# A nanobody against a bacterial PilT domain protein

The binder covered a mostly helical surface of a bacterial PilT domain protein, where hydrophobic and aromatic side chains lay among lysines and acidic residues. All structures and changes in binding described here came from computation, and none from experiment.

Target: MESMIAIDTNIIVRFITKDDELQYQQSLELFKNKNIFIPDTVILECEWVLRFAYKFKPLEICQAFRKVFGLPNVYLTN

Starting nanobody: QVQLVESGGGLVQAEGSLRLSCLVSGDTSIVIWMGWYRQAPGKQREFVARIYSGGVTNYADSVRGRFTISKDNSKKTLYLQMGSLQPEDTAVYYCRLYDFDDYWGQGTQVTVSS

Backbone model:
Amino acid sequence: MESMIAIDTNIIVRFITKDDELQYQQSLELFKNKNIFIPDTVILECEWVLRFAYKFKPLEICQAFRKVFGLPNVYLTN
Amino acid sequence: QVQLVESGGGLVQAEGSLRLSCLVSGDTSIVIWMGWYRQAPGKQREFVARIYSGGVTNYADSVRGRFTISKDNSKKTLYLQMGSLQPEDTAVYYCRLYDFDDYWGQGTQVTVSS
């Protein structure tokens, strides 16, 4: 099954941080089973959340994004 | 390969204090957070405290105000300062590190007697 969904910031943040086990598992299921589109505005919002709510440094945010964007079923805007 | 080694557990009387340490060895490229979990006999492992790489902390309601999580990056060590200990805090305490891979220590026993 190859359906495409757009996802929001909370799904990405829960997947990156794994700080809420239930929401992490829900996010993981989407990343495992769906083709995921991440809009540019969602990427910007994720960066803002990680930087200001979690106090991550820019390098840490880049490395976290590299892990998500490197997944084979994740598509960015173009 | 990342390894976590806990220490500092032991027997302590109620209302006492104890500090747990977790030494991190091996190469990590990015640490999202480190934390402490505990498992009492016959119960499921439960979250205690977490510290993110940027210093933000979270605590379980049952320990908020009594326990303090901290880290010393130069010593590659995570700490849990436990105060006002009660018998219900008796458990094996586990260190956990998340860097997109999940690592657990082998645990250290904390026993609080009345």
């Amino acid at each position: 099954m190859e359906s495409m969904i757009a996802i929001d910031t909370n799904i990405i943040v829960r997947f990156i941080t794994k700080d809420d086990e239930l929401q992490y598992q829900q996010s993981l299921e989407l990343f495992k089973n769906k083709n995921i589109f991440i809009p540019d505005t969602v990427i910007l919002e994720c960066e803002w959340v990680l930087r200001f709510a979690y106090k991550f440094k820019p390098l840490e945010i880049c490395q976290a994004f590299r892990k998500v964007f490197g997944l084979p079923n994740v598509y960015l805007t173009n | 390969q990342v390894q976590l080694v806990e220490s500092g557990g032991g027997l302590v009387q109620a209302e006492g204090s104890l500090r747990l340490s977790c030494l991190v060895s091996g190469d990590t490229s990015i640490v999202i957070w480190m934390g402490w979990y505990r498992q009492a006999p016959g119960k499921q492992r439960e979250f205690v405290a977490r510290i993110y790489s940027g210093g933000v902390t979270n605590y379980a309601d049952s320990v908020r105000g009594r326990f303090t999580i901290s880290k010393d990056n130069s010593k590659k060590t995570l700490y849990l300062q436990m105060g006002s200990l009660q018998p219900e805090d008796t458990a094996v305490y586990y260190c956990r590190l998340y860097d997109f891979d999940d690592y657990w220590g082998q645990g250290t026993q904390v026993t609080v007697s009345s």

Residues are numbered sequentially along each chain, without an antibody numbering scheme. The covered surface comprised the target's Phe15 to Asp19, its Tyr54 to Phe56, and a helical stretch from Glu60 to Val68. Each mutant was made from the current lead, initially the starting nanobody, and compared with it.

## CDR3 beside the target's lysines

Asp99 to Phe weakened predicted affinity for the target. The binder's Asp99 had made no steady contact, and the mutant could not be placed reliably, so contacts did not explain the loss.

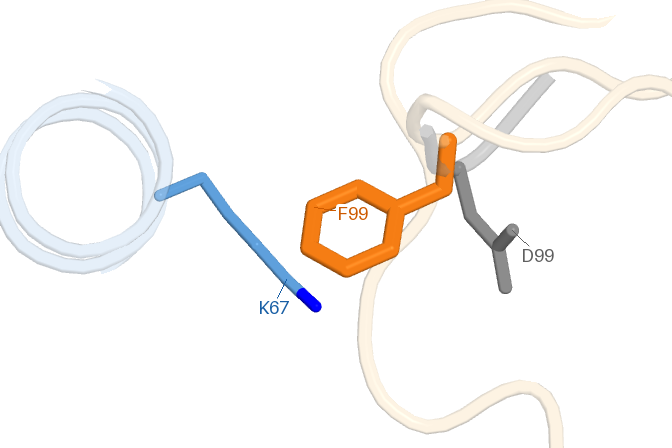
Asp99 to Phe near the target's Lys67, with the old side chain in gray, the new one in orange and target residues in blue. Here and below, any dashes link polar atoms that lie close in one sampled model; the text counts only contacts that most of the models share.

With Tyr98 changed to His, modelled binding was far worse. The tyrosine had rested against the target's Thr17 and Lys18. No dependable complex emerged, but the smaller, more polar ring probably covered that surface poorly.

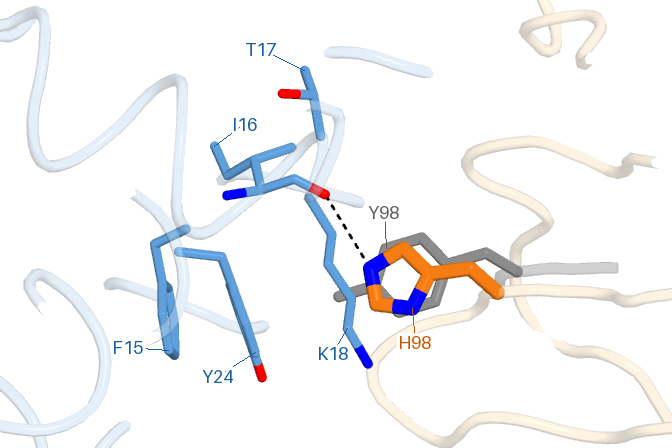
Tyr98 to His beside the target's Phe15, Ile16, Thr17 and Lys18.

## CDR2 and position 96

Computationally, the binder carrying Ser53 to Gly bound less well than the current lead. Glycine lacks the hydroxyl that had hydrogen-bonded to the target's Glu60, a likely cause, although the mutant's placement was uncertain.

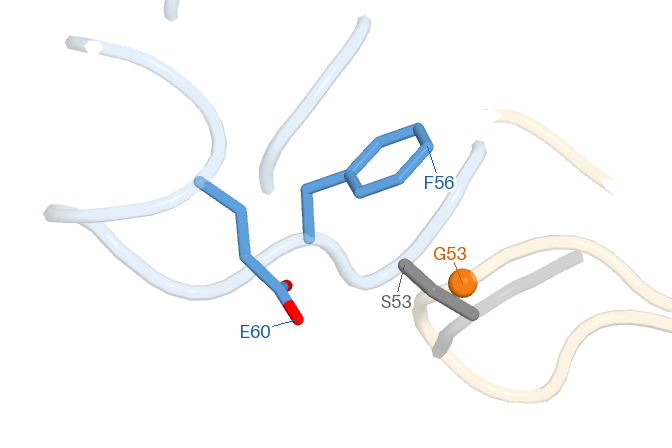
Ser53 to Gly with the target's Phe56 and Glu60.

Val56 to Asp sharply lowered predicted affinity. The valine had lain against the target's Tyr54 and Lys55. The model gave no clear binding mode, suggesting that nonpolar contact mattered more here than an opposite charge near the lysine.

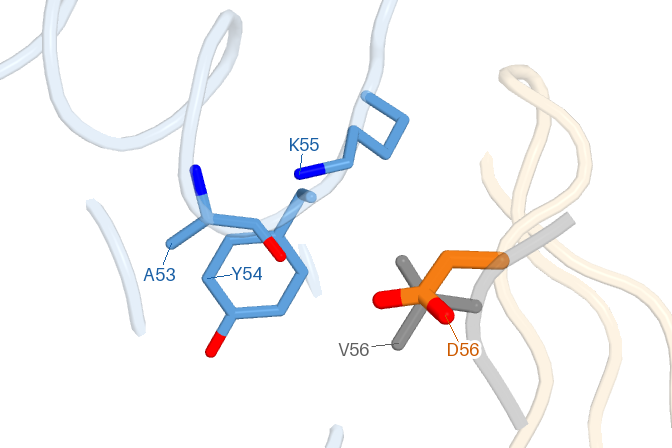
Val56 to Asp next to the target's Ala53, Tyr54 and Lys55.

Under Tyr52 to Gln, Ser53 to Asp and Arg96 to Lys together, predicted binding was far worse. The binder's Tyr52 had hydrogen-bonded to the target's Asp19 and touched Asp19, Tyr54 and Phe56. The substitutions removed that ring, put an acid where serine had met Glu60, and kept a positive charge near Lys18. The complex was unresolved, and no single substitution could be blamed.

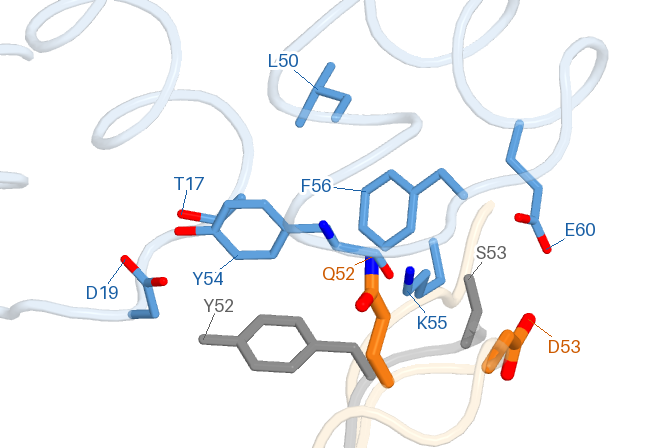
Tyr52 to Gln and Ser53 to Asp, overlaid on the earlier pose, near the target's Asp19, Tyr54, Phe56 and Glu60.

In the calculations, the binder carrying Arg96 to Asn bound better than the current lead. The arginine had sat close to the target's Lys18, whereas asparagine made no steady contact, so the gain plausibly came from relieving repulsion. The binder's Tyr52 also exchanged its Asp19 contacts for packing against Thr17, which Tyr98 left. This mutant became the current lead.

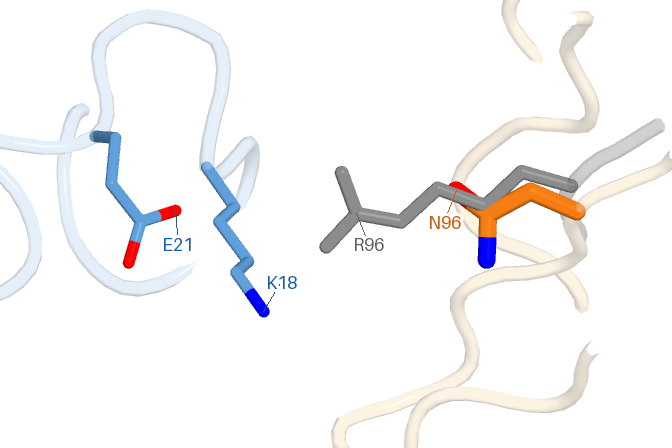
Arg96 to Asn with the target's Lys18 and Glu21.

Tyr52 to His greatly weakened predicted affinity. In the current lead, the tyrosine spanned the target's Thr17, Tyr54 and Phe56. The mutant found no reliable placement, perhaps because histidine was too short and polar to bridge them.

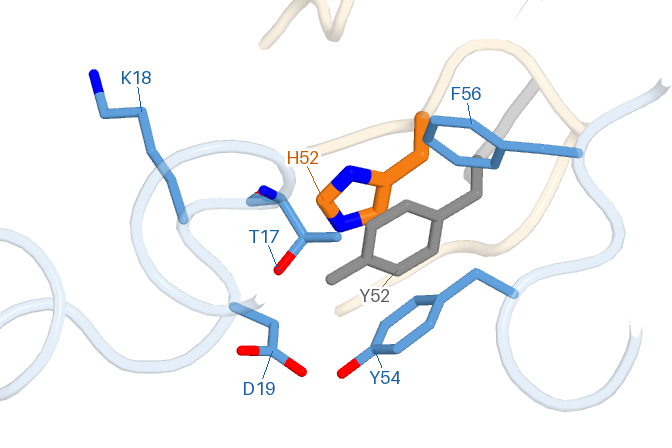
Tyr52 to His among the target's Thr17, Asp19, Tyr54 and Phe56.

With Arg50 to Tyr, Tyr52 to Arg and Gly54 to Ile combined, computed binding was far worse. The binder's Arg50 had only grazed the target's Lys18 and Asp19, and its Gly54 had skimmed Tyr54, Lys55 and Phe56. Losing the ring at 52 or crowding position 54 could each have hurt, but the uncertain model did not separate the three effects.

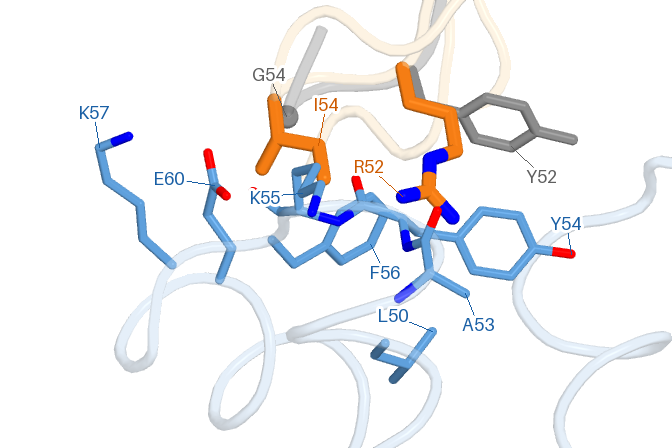
Tyr52 to Arg and Gly54 to Ile, superposed on the earlier pose, by the target's Tyr54, Lys55 and Phe56.

## The Glu60 helix and the aromatic contacts

Computationally, the binder carrying Ile30 to Gln compared very unfavorably with the current lead. This CDR1 isoleucine had leaned on the target's Glu60, Gln63 and Ala64. No trustworthy pose replaced that arrangement, and the helix face apparently preferred a hydrophobic partner despite its polar residues.

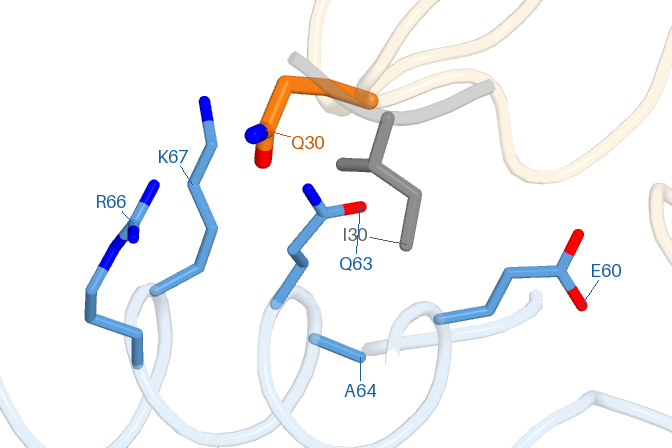
Ile30 to Gln against the target's Glu60, Gln63 and Ala64.

Tyr98 to Asp reduced predicted affinity. In the current lead, the tyrosine hydrogen-bonded to the backbone of the target's Phe15 and lay against Lys18, while aspartate merely brushed Lys67. The binder's Trp33 lost its bond to the Thr17 backbone, Phe100 left Phe15, and Ile32 shifted from Ile16 to Ala64. New contacts from Arg50 to Lys18 evidently did not compensate.

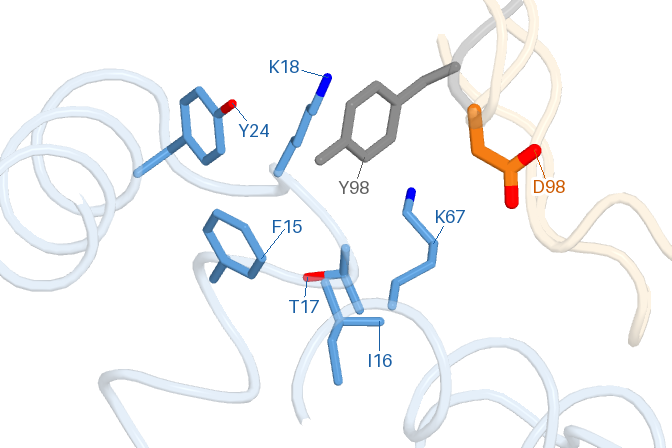
Tyr98 to Asp with the target's Phe15, Lys18 and Lys67.

Under Gly54 to Ser, modelled binding was much worse. The glycine had made only glancing contact with the target's Tyr54, Lys55 and Phe56, and the mutant had no settled pose. There may have been no room for a side chain, or CDR2 may have needed a backbone shape that glycine adopts easily.

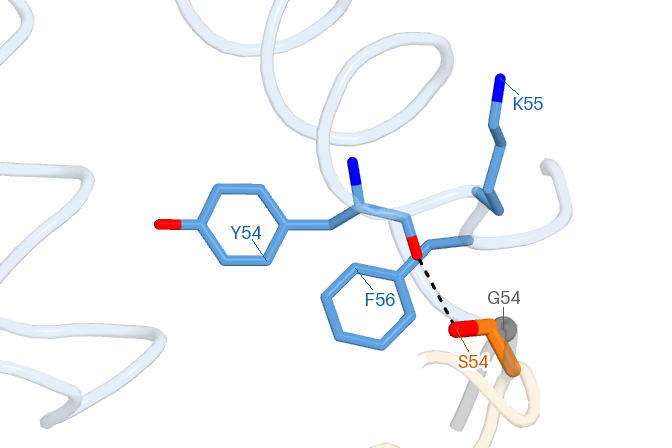
The binder's Gly54 to Ser beside the target's Tyr54, Lys55 and Phe56.

The binder carrying Tyr52 to Lys was computed to bind far less well than the current lead. Its placement was unreliable. A flexible, charged chain presumably could not reproduce the ring's flat contact with the target's Thr17, Tyr54 and Phe56.

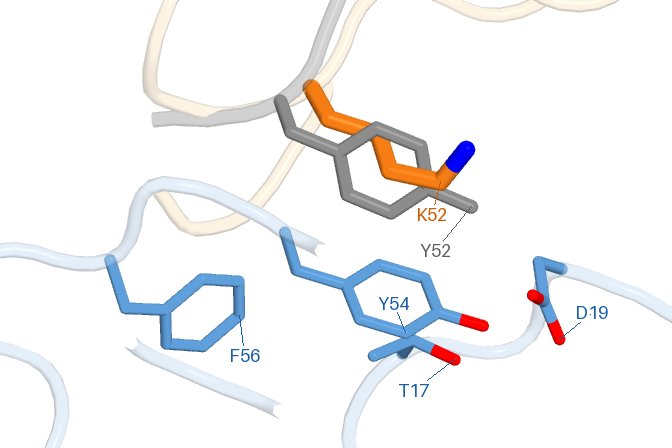
Tyr52 to Lys near the target's Thr17, Asp19, Tyr54 and Phe56.

## Around the target's Ile16, Lys18 and Lys67

Trp33 to Phe improved predicted affinity. The tryptophan in CDR1 had hydrogen-bonded to the backbone of the target's Thr17, whereas phenylalanine packed against Lys18. The binder's Tyr52 now bonded to the Thr17 backbone, and Arg50 to that of Lys18. The smaller ring may have let these neighbors approach. The mutant became the current lead, retaining Asn96.

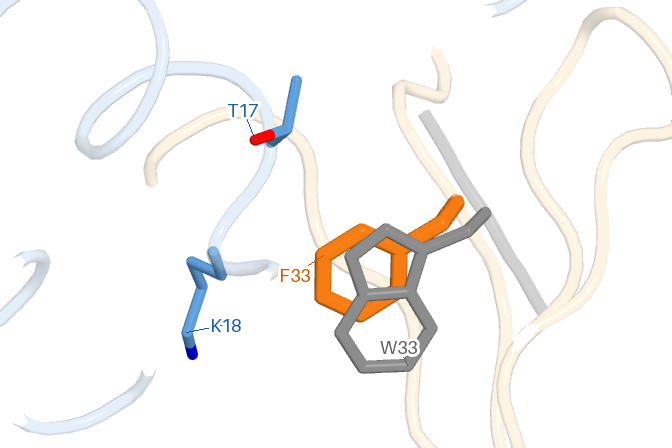
Trp33 to Phe with the target's Thr17 and Lys18.

Under Phe100 to Leu, predicted binding was essentially unaffected. Leucine kept contact with the target's Ile16, Lys67 and Val68 but gave up Phe15 and Ala64. Meanwhile, the binder's Asp99 and Asp101 formed salt bridges with Lys67, and the Asp99 backbone hydrogen-bonded to it. The polar gains seemed to offset the lost packing, and the current lead kept Phe100.

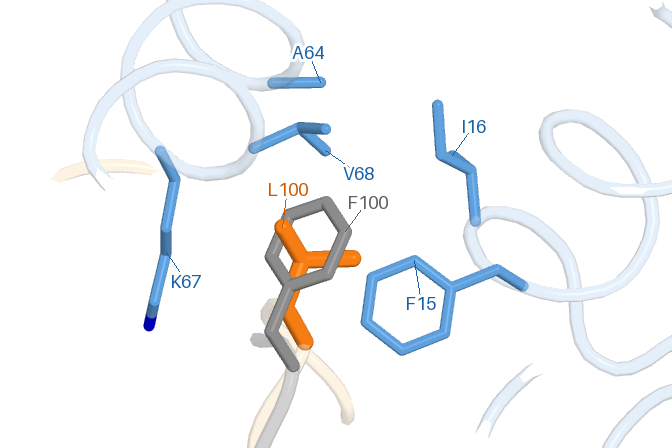
Phe100 to Leu among the target's Phe15, Ile16, Ala64, Lys67 and Val68.

Computationally, the binder carrying Tyr52 to Ser fell far below the current lead in binding, with no well-defined complex. Serine kept a hydroxyl but probably could neither reach the target's Thr17 backbone nor cover Tyr54 and Phe56.

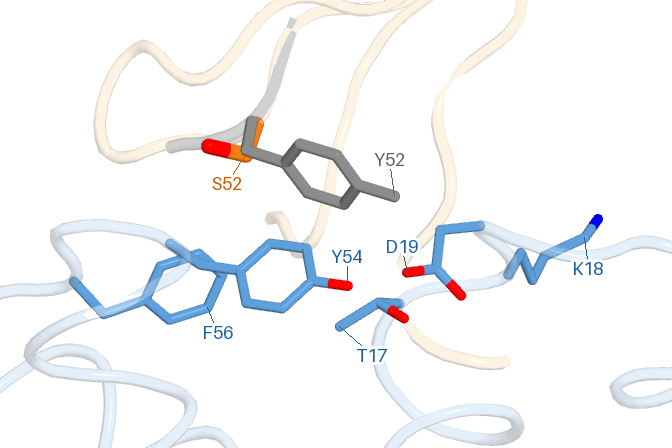
Tyr52 to Ser, laid over the earlier pose, with the target's Thr17, Tyr54 and Phe56.

Phe33 to Trp, Ser53 to Gly and Tyr98 to Phe together cut predicted affinity sharply. They removed the hydroxyls that had bonded to the target's Glu60 and Phe15 backbone, and restored the larger ring beside Lys18. The pose was uncertain. Trp33 and Gly53 had each fared worse than their alternatives earlier, so the effect of Phe98 itself remained unknown.

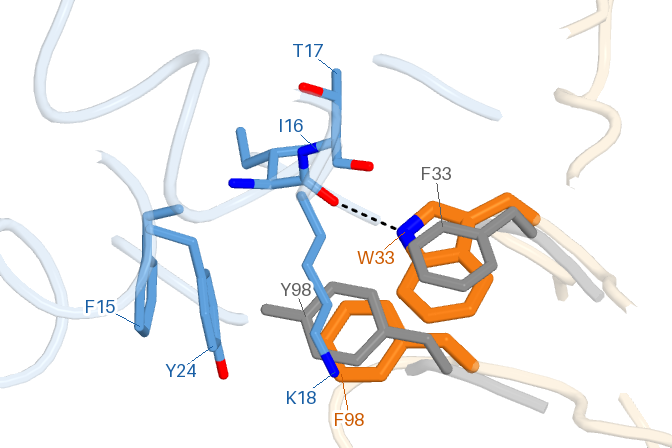
Phe33 to Trp and Tyr98 to Phe near the target's Phe15, Thr17 and Lys18.

With Ile32 changed to Leu, modelled binding was about the same. Isoleucine had touched the target's Ile16 and Phe56, and leucine kept only Ile16. The position appeared to tolerate either aliphatic shape, and Ile32 stayed.

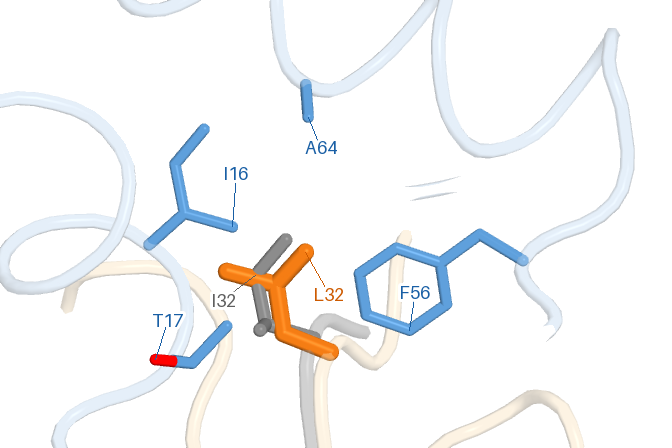
Ile32 to Leu with the target's Ile16, Thr17, Phe56 and Ala64.

Computationally, the binder carrying Ile30 to Leu, Val31 to Ile and Phe100 to Leu bound better than the current lead. Leu30 met the target's Gln63 and Ala64 as isoleucine had, and neither residue at 31 made steady contact. Leu100 touched Ile16 and Lys67, losing Phe15, Ala64 and Val68, while the binder's Asp99 and Asp101 again engaged Lys67. Those bonds had also appeared with Leu100 alone without a net benefit, so the contacts did not explain the gain. All three substitutions were carried forward.

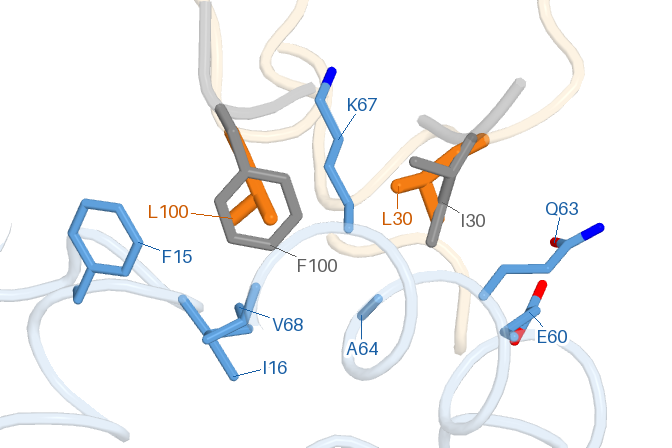
Ile30 to Leu and Phe100 to Leu by the target's Ile16, Gln63, Ala64 and Lys67.

## The interface as a whole

The best design combined Leu30, Ile31, Phe33, Asn96 and Leu100. It was predicted to bind far better than the starting nanobody, with a confidently modelled interface.

Final nanobody: QVQLVESGGGLVQAEGSLRLSCLVSGDTSLIIFMGWYRQAPGKQREFVARIYSGGVTNYADSVRGRFTISKDNSKKTLYLQMGSLQPEDTAVYYCNLYDLDDYWGQGTQVTVSS

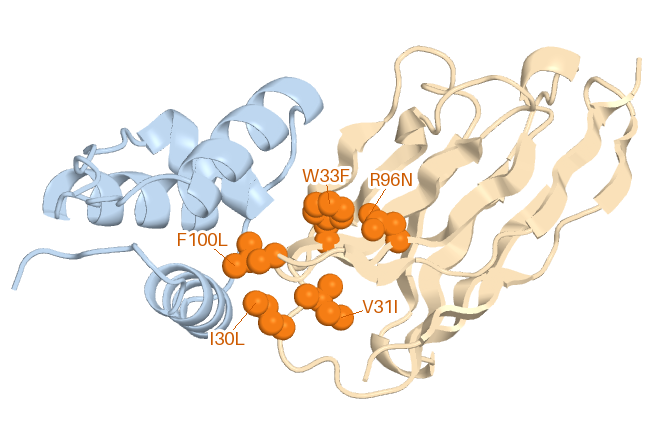
The final complex, with the target in pale blue, the binder in pale orange and side chains that differ from the start as orange spheres.

The predictions favored tyrosine at binder positions 52 and 98, each pairing ring contact with a hydrogen bond to the target's backbone, at Thr17 and Phe15 respectively. In CDR2 they also favored Ser53 facing the target's Glu60, Gly54 without a side chain, and nonpolar Val56 against the target's Tyr54 and Lys55. Phenylalanine was preferred to tryptophan at 33, alongside a bond from the binder's Arg50 to the Lys18 backbone.

Hydrophobic residues at binder positions 30, 32 and 100 covered the target's Ile16 and the helix around Ala64, with some freedom of shape. The target's lysines were met by acids: Asp102 at Lys18, and Asp99 and Asp101 at Lys67. The predictions argued against arginine at 96 beside Lys18, glutamine at 30, aspartate at 56, phenylalanine at 99, loss of the hydroxyl at 53, a side chain at 54, and smaller or charged replacements for either tyrosine.